# Minibinder design against a Pseudomonas SMI1/KNR4 family protein

The surface covered by this binder combines a set of loops with a nearby helix and strand, presenting aliphatic and aromatic side chains among polar and charged ones. It belongs to an SMI1/KNR4 family protein from Pseudomonas.

Target sequence: MDLLETQLSAHLPDSFKRFFLKHNGGVSDKNWWVSGDGYEPIRVKRFKSIARATATDALDTKYIWACYQAMTARQVVPLTILPFATDDGGNFFCFDLVKGGVCYFTTDSYDADLTTAENHFNAYRWLAESFDDFVTGLKDESEVE

Starting minibinder, 81 residues: SIIMLALTQYIYGVLKAFGYKLGVNKNSSREEVAEKMRKAAKEASKDPRFLERFFGTEEAIDEYAERLAKSDDSVEFLRNQ

Structure prediction before any mutation:
């Protein structure tokens, strides 16, 4: 975890660090985000993982840092947005490195006729004030029905 | 920092896409750059989506401008636009 913060030149909240140190990737029993704003529920398909500092396979985008490097290098996400999970469609659940909360960042909203900045602006949806609020707010599939 | 520059580039890109002109050049002081950016961001934040995505509150715009004035990389980026 200290390596990830060093690579980002940014602090991550304790709840984020504890979550990924304890649950390094995978699927949660409670994995649905339900908003009250008319958007359809969205499912966390998979949480990404923290790579070990010595891992040579750390370039796999299942790892948070590798995903961040690849997605920012391709300008899919701005440098202020840290993907930590995906939905079924390859859209991201992200930590906002500036505001300190959780957003949803749609990769499927890309429009080639728009600038990168416009696409990033249109892709962003605020979900939760903190990482802890996000993970504790996730619901079981039976609660979505 | 890297995050301050990245935020500034993102905000400026959206401002430019919305038709805002910053009115700075290579001779602009860091204070002038920050003030021009603050004013443009406040005007753009009349759209609540812009305010929510970048700042949350109008007070945060002022805090951003203060940090911008102290960020050499961010000021230089804006001078070159």
């Amino acid at each position: 975890m200290d390596l990830l913060e060093t690579q980002l030149s940014a602090h991550l909240p304790d709840s984020f660090k504890r979550f990924f140190l304890k649950h390094n990737g995978g699927v949660s029993d409670k994995n649905w985000w339900v908003s009250g704003d008319g958007y359809e529920p969205i499912r966390v398909k998979r949480f990404k993982s923290i790579a070990r500092a010595t891992a040579t396979d750390a370039l796999d985008t299942k790892y948070i840092w590798a995903c961040y490097q690849a997605m920012t290098a391709r300008q899919v996400v701005p440098l202020t947005i840290l993907p930590f999970a995906t939905d079924d469609g390859g859209n991201f659940f992200c930590f906002d490195l500036v505001k300190g909360g959780v957003c949803y960042f749609t990769t499927d909203s890309y429009d080639a006729d728009l600038t990168t900045a416009e696409n990033h602006f249109n892709a962003y949806r605020w979900l939760a004030e903190s990482f802890d609020d996000f993970v504790t707010g996730l619901k079981d599939e039976s609660e979505v029905e | 920092s890297i995050i301050m520059l990245a935020l500034t580039q993102y905000i400026y890109g959206v401002l430019k896409a919305f038709g805002y002109k910053l009115g700075v050049n290579k001779n602009s002081s860091r204070e002038e750059v920050a003030e021009k950016m603050r004013k443009a961001a406040k005007e753009a934040s009349k759209d609540p989506r812009f305010l929510e995505r970048f700042f949350g509150t109008e007070e945060a715009i002022d805090e951003y401008a203060e940090r911008l004035a102290k960020s050499d990389d961010s000021v230089e980026f804006l001078r070159n636009q």

At the start, binder helix 1 lay against target loop residues P78, L79 and V98 and the target helix bearing A117, E118, H120 and F121. Binder helix 3 also met F121, along with target K99 and Y124.

All structures and outcomes here came from computational predictions of the interface, and none was measured. Each design was made from, and compared with, the best one so far, called the working design. Mutations always refer to the binder.

## 1. A6D, V14G, A17V, R53K

The variant with A6D, V14G, A17V and R53K seemingly had far lower predicted affinity than the starting design. Originally, binder A6 touched target L79, V14 touched A117 and F121, A17 touched E118, and R53 touched F121 and Y124. The variant could not be placed reliably. A charge beside a leucine or a flexible glycine within a helix could have been costly, but no mutation could be singled out.

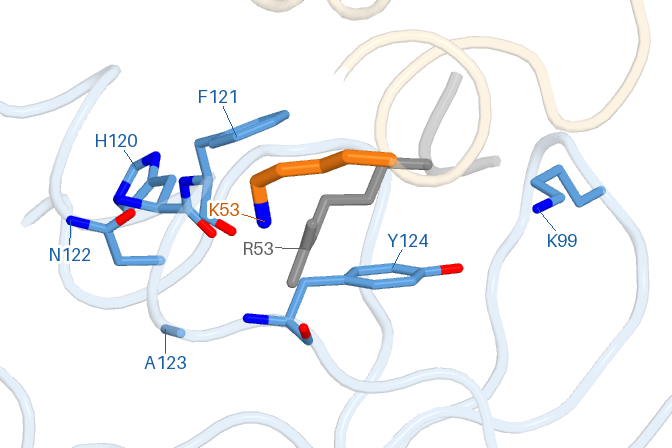
R53K laid onto the earlier pose, with the old side chain gray, the new one orange and target residues, including F121 and Y124, blue. Here and below, any dashes link polar atoms that lie close in one sampled model; the description keeps to bonds found in a majority of the models.

## 2. I3H, L7I, A17K, R53K

Together, I3H, L7I, A17K and R53K were flagged for a large predicted affinity loss. Binder I3 had only grazed the target, while L7 rested on target V98, A17 on E118, and R53 on F121 and Y124. No dependable pose emerged. Designs 1 and 2 shared R53K, but neither tested it alone.

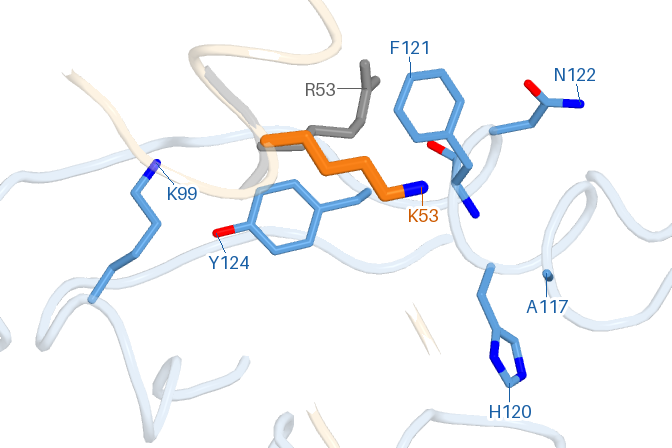
R53K overlaid on the earlier pose, near target K99, F121 and Y124.

## 3. R53E

With R53E alone, the binder's engagement with the target was expected to be impaired. Arginine had lain against the rings of target F121 and Y124, and the variant's placement was uncertain. Glutamate is shorter and lacks arginine's favorable positive charge near aromatic rings, so it may have fitted less well in this sequence.

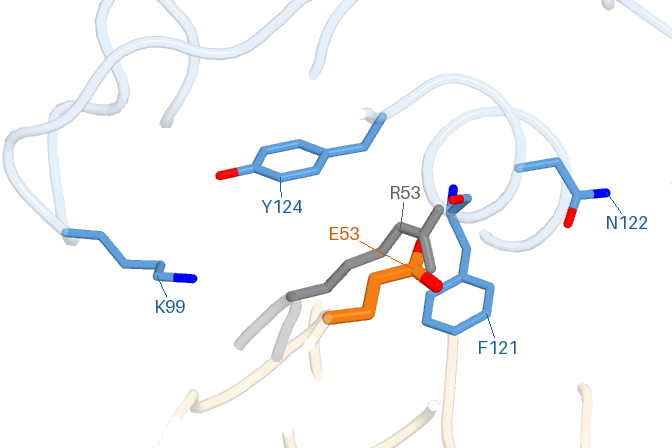
R53E superimposed on the earlier pose, with target K99, F121, N122 and Y124.

## 4. Q9E

Binding was modelled for Q9E, which neither helped nor hurt appreciably. Neither glutamine nor glutamate at this helix 1 position kept a steady contact with the target, which probably explains why the charge was tolerated. The starting sequence remained the working design.

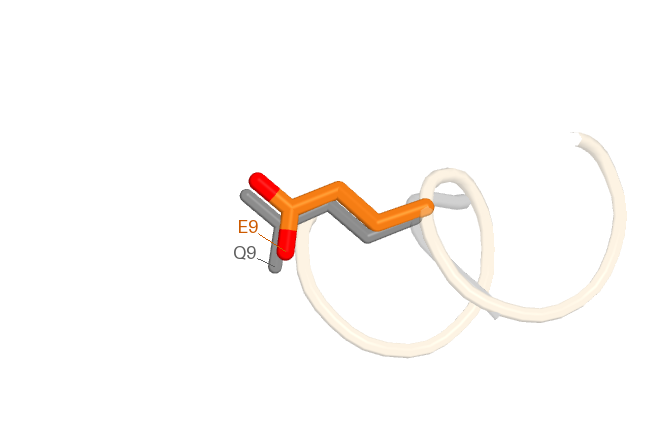
Q9E, with no target residue close enough to be drawn.

## 5. I3L, L7Y, A17S, R53E

By prediction, I3L, L7Y, A17S and R53E probably left the binder holding the target about as tightly. Binder L3 now touched target T80, Y7 reached T80 as well as V98, and S17 stayed against E118. Binder E53 still met target F121 and Y124 and made a backbone hydrogen bond to K99, while binder Y10 lost its hydrogen bond to the F121 backbone.

Since R53E alone had been unfavorable, the helix 1 mutations may have compensated, perhaps through added packing on the loops. The set was not kept.

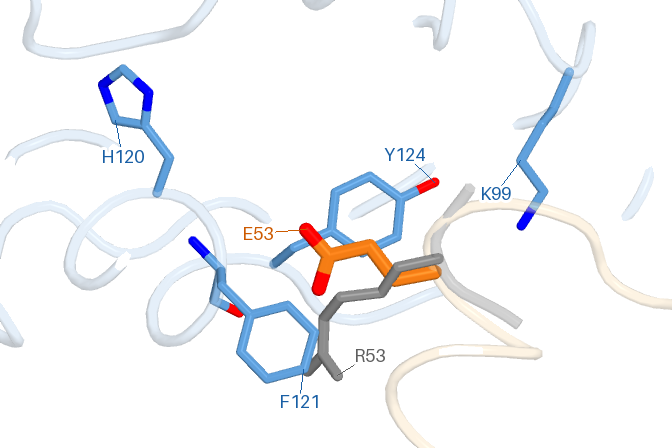
R53E beside target K99, H120, F121 and Y124.

## 6. F50N

Swapping in F50N produced a far weaker predicted binder. In helix 3, F50 had belonged to a largely hydrophobic cluster around target F121, and the variant had no trustworthy pose. A small polar amide would likely replace that ring contact poorly and might also unsettle the binder's own packing.

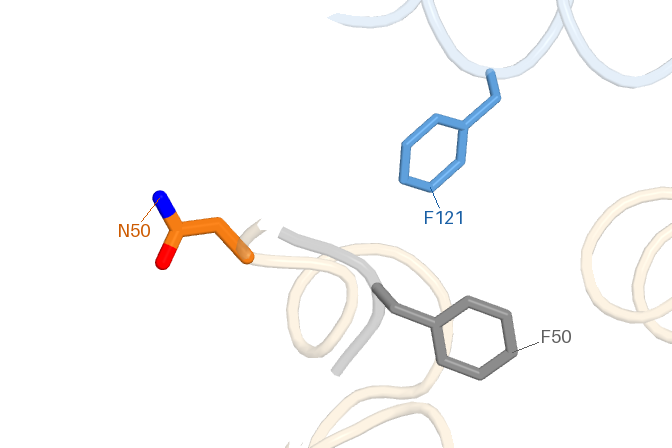
F50N laid onto the earlier pose, beside target F121.

## 7. V14W

The V14W variant appeared to have far lower computed affinity than the working design. Valine in helix 1 had fitted against target A117 and F121, whereas tryptophan gave no reliable arrangement of the complex. Its bulky indole was probably too large for the space between the helices.

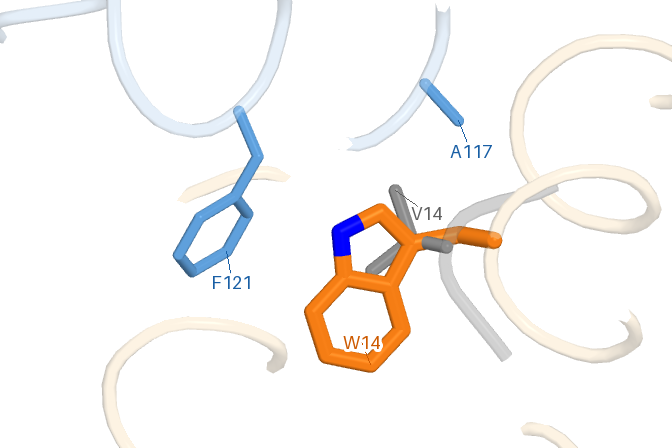
V14W with target A117 and F121.

## 8. R53L

R53L was flagged for a possible loss of modelled affinity. The arginine contacts with target F121 and Y124 gave way to an uncertain pose. As both leucine and glutamate fell short when introduced alone, arginine's reach or positive charge may have mattered more than simple hydrophobicity.

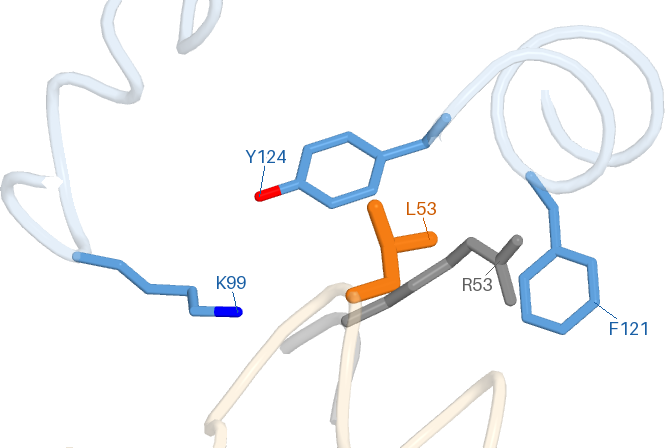
R53L with target K99, F121 and Y124.

## 9. Y10M

Once the binder took on Y10M, its predicted engagement was greatly enhanced. Tyrosine in helix 1 had touched target P78, H120 and F121 and hydrogen-bonded to the backbones of the latter two. Methionine gave up those bonds and settled against target P78 and T80.

A slimmer, flexible side chain may have suited this loop better than a rigid ring, even at the price of hydrogen bonds. The Y10M variant became the working design.

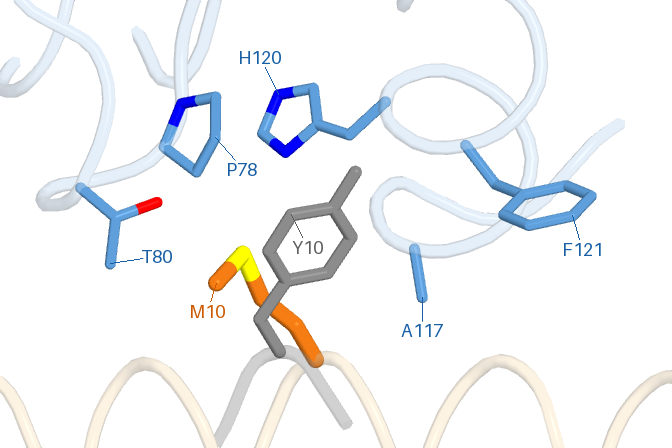
Y10M among target P78, T80, A117, H120 and F121.

## 10. A17K

Binding was computed for A17K, which hurt it severely. Like alanine, lysine lay against target E118, and it added a salt bridge there. However, neighboring binder F18 lost its contact with target F121.

The long side chain may have disturbed local packing, while an exposed salt bridge often yields little because water competes for both charges. A17 was retained.

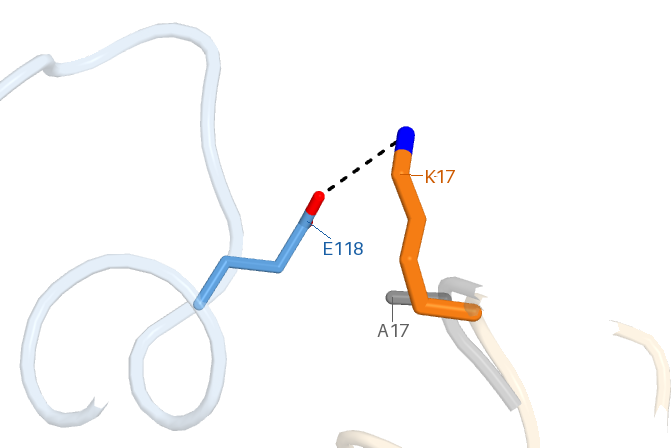
A17K beside target E118.

## 11. Q9E, V24I, E52Q, E59K

The combination of Q9E, V24I, E52Q and E59K probably tightened binding, according to the prediction. In helix 3, Q52 kept the contacts of E52: a backbone hydrogen bond to target K99 and packing against W126. Binder positions 9 (helix 1), 24 (a loop) and 59 (helix 4) had no persistent target contact before or after.

The contacts did not explain the gain. All four mutations joined Y10M in the working design.

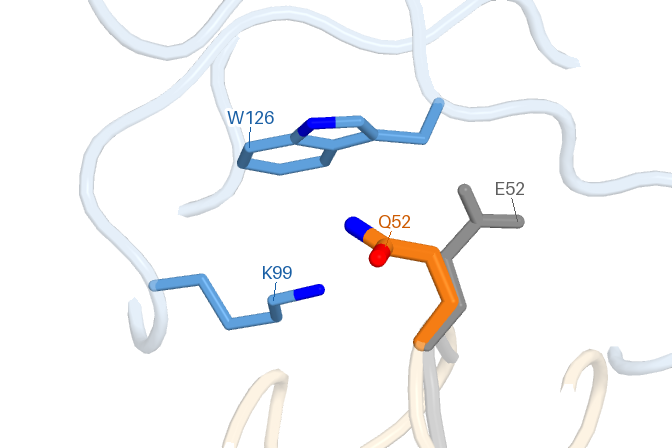
E52Q with target K99 and W126.

## 12. M10E

Substituting M10E gave a much stronger predicted binder. Glutamate preserved methionine's packing against target P78 and T80 and added a hydrogen bond to T80. Binder L7 also regained the contact with target V98 seen at the start.

Glutamate's methylene groups can lie against a surface while its carboxylate accepts a hydrogen bond, a combination that plausibly suited this proline and threonine. M10E was carried forward.

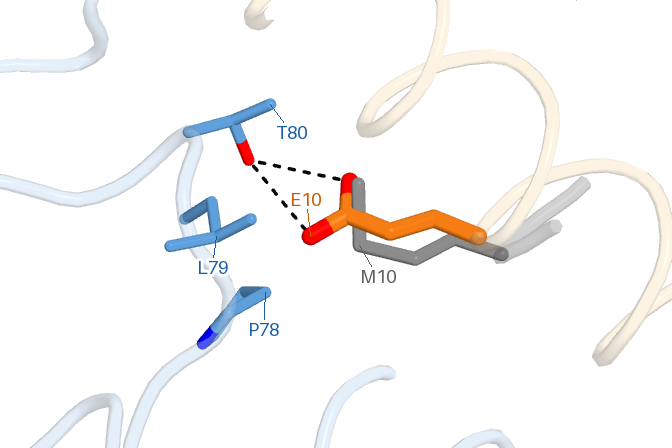
M10E beside target P78, L79 and T80.

## 13. I2V, N27D, E58P, S74A

The variant carrying I2V, N27D, E58P and S74A seemed to have about the same predicted affinity as the working design. These positions lay in helix 1, a loop, helix 4 and helix 5, respectively, and none engaged the target consistently in either form. The mutations were not adopted.

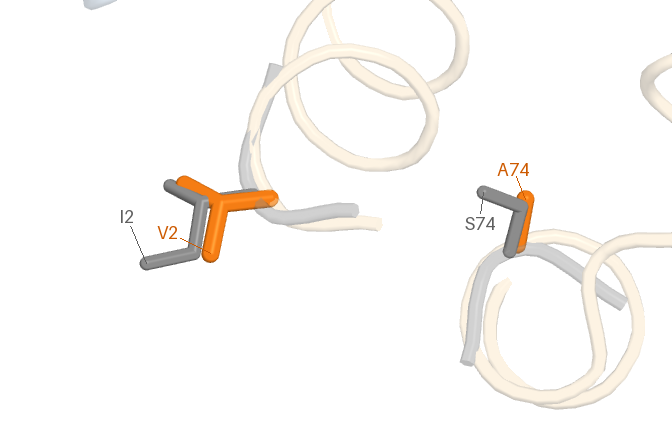
I2V and S74A, with no target residue near enough to be drawn.

## 14. I3A, A6G, L7Q, F18I

I3A, A6G, L7Q and F18I were jointly flagged for a large drop in computed affinity. Binder I3 had brushed the target loops, while A6 met target L79, L7 met V98 and F18 met F121. The variant found no convincing pose. Smaller or more polar side chains may have eroded the hydrophobic face of helix 1, and glycine may have loosened the helix, but their separate effects were unresolved.

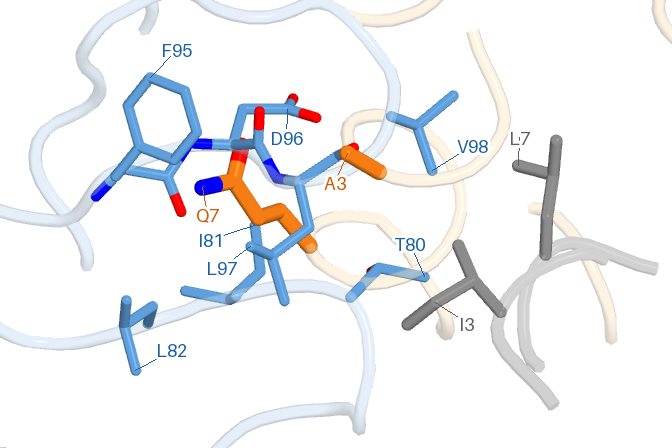
L7Q and I3A overlaid on the earlier pose, near target T80, I81, L97 and V98.

## 15. Q52E

With Q52E, the binder's engagement was expected to be roughly preserved. The restored glutamate kept the packing on target W126 and the backbone hydrogen bond to K99, neither of which requires a side-chain amide. This suggested that E52Q had not by itself driven the gain in design 11, although position 10 had since changed. The working design kept Q52.

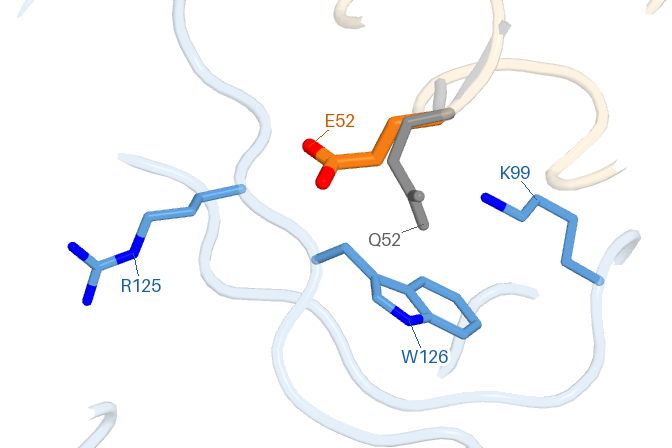
Q52E with target K99, R125 and W126.

## 16. F18K

Binding was predicted for F18K, which made little difference. Phenylalanine in helix 1 had touched target F121, whereas lysine made no lasting target contact. The other binder residues around F121 apparently sufficed, so losing the F18 contact probably did not fully explain design 10. F18K was not kept.

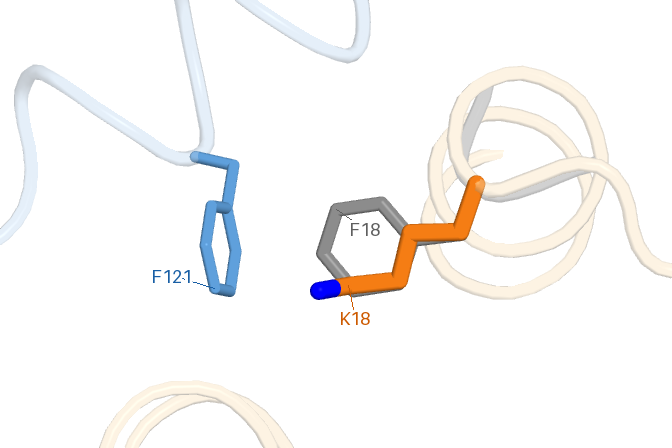
F18K beside target F121.

## The final design and what the target wants

Design 12 was the best overall, with far better predicted binding than the start. It carried Q9E, Y10E, V24I, E52Q and E59K relative to the starting sequence.

Final sequence: SIIMLALTEEIYGVLKAFGYKLGINKNSSREEVAEKMRKAAKEASKDPRFLQRFFGTEKAIDEYAERLAKSDDSVEFLRNQ

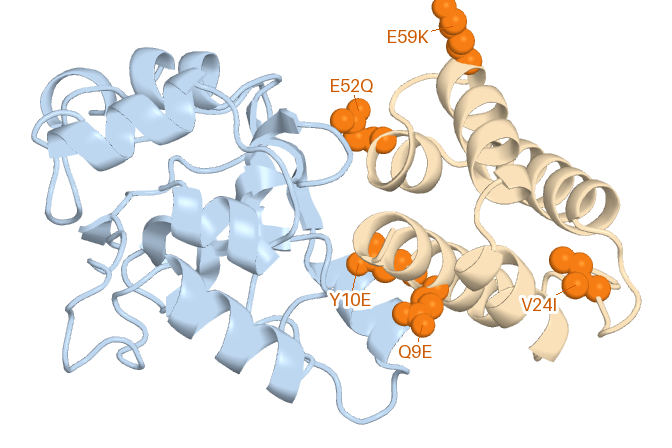
The final complex, with the target pale blue, the binder pale orange and side chains that differ from the start as orange spheres.

The predictions favored a binder that surrounded target F121 while holding helix 1 against the neighboring loops. The clearest gains came at binder position 10, where a flexible side chain lying on target P78 and T80 beat tyrosine, and glutamate, hydrogen-bonded to T80, did best. Small A6 against target L79 and hydrophobic L7 against V98 completed that patch, though both were changed only in groups.

Around target F121, the predictions favored compact V14, aromatic F50 and long, positively charged R53, which also reached target Y124. Binder R49 and F54 touched F121 too but were never varied. Alanine was preferred to lysine at binder position 17, whereas position 18 tolerated lysine and position 52 accepted glutamine or glutamate.

The changes to avoid, on these predictions, were great bulk at 14, lysine at 17 despite its salt bridge, a small polar residue at 50, leucine or glutamate alone at 53, and stripping several hydrophobic contacts from helix 1 at once.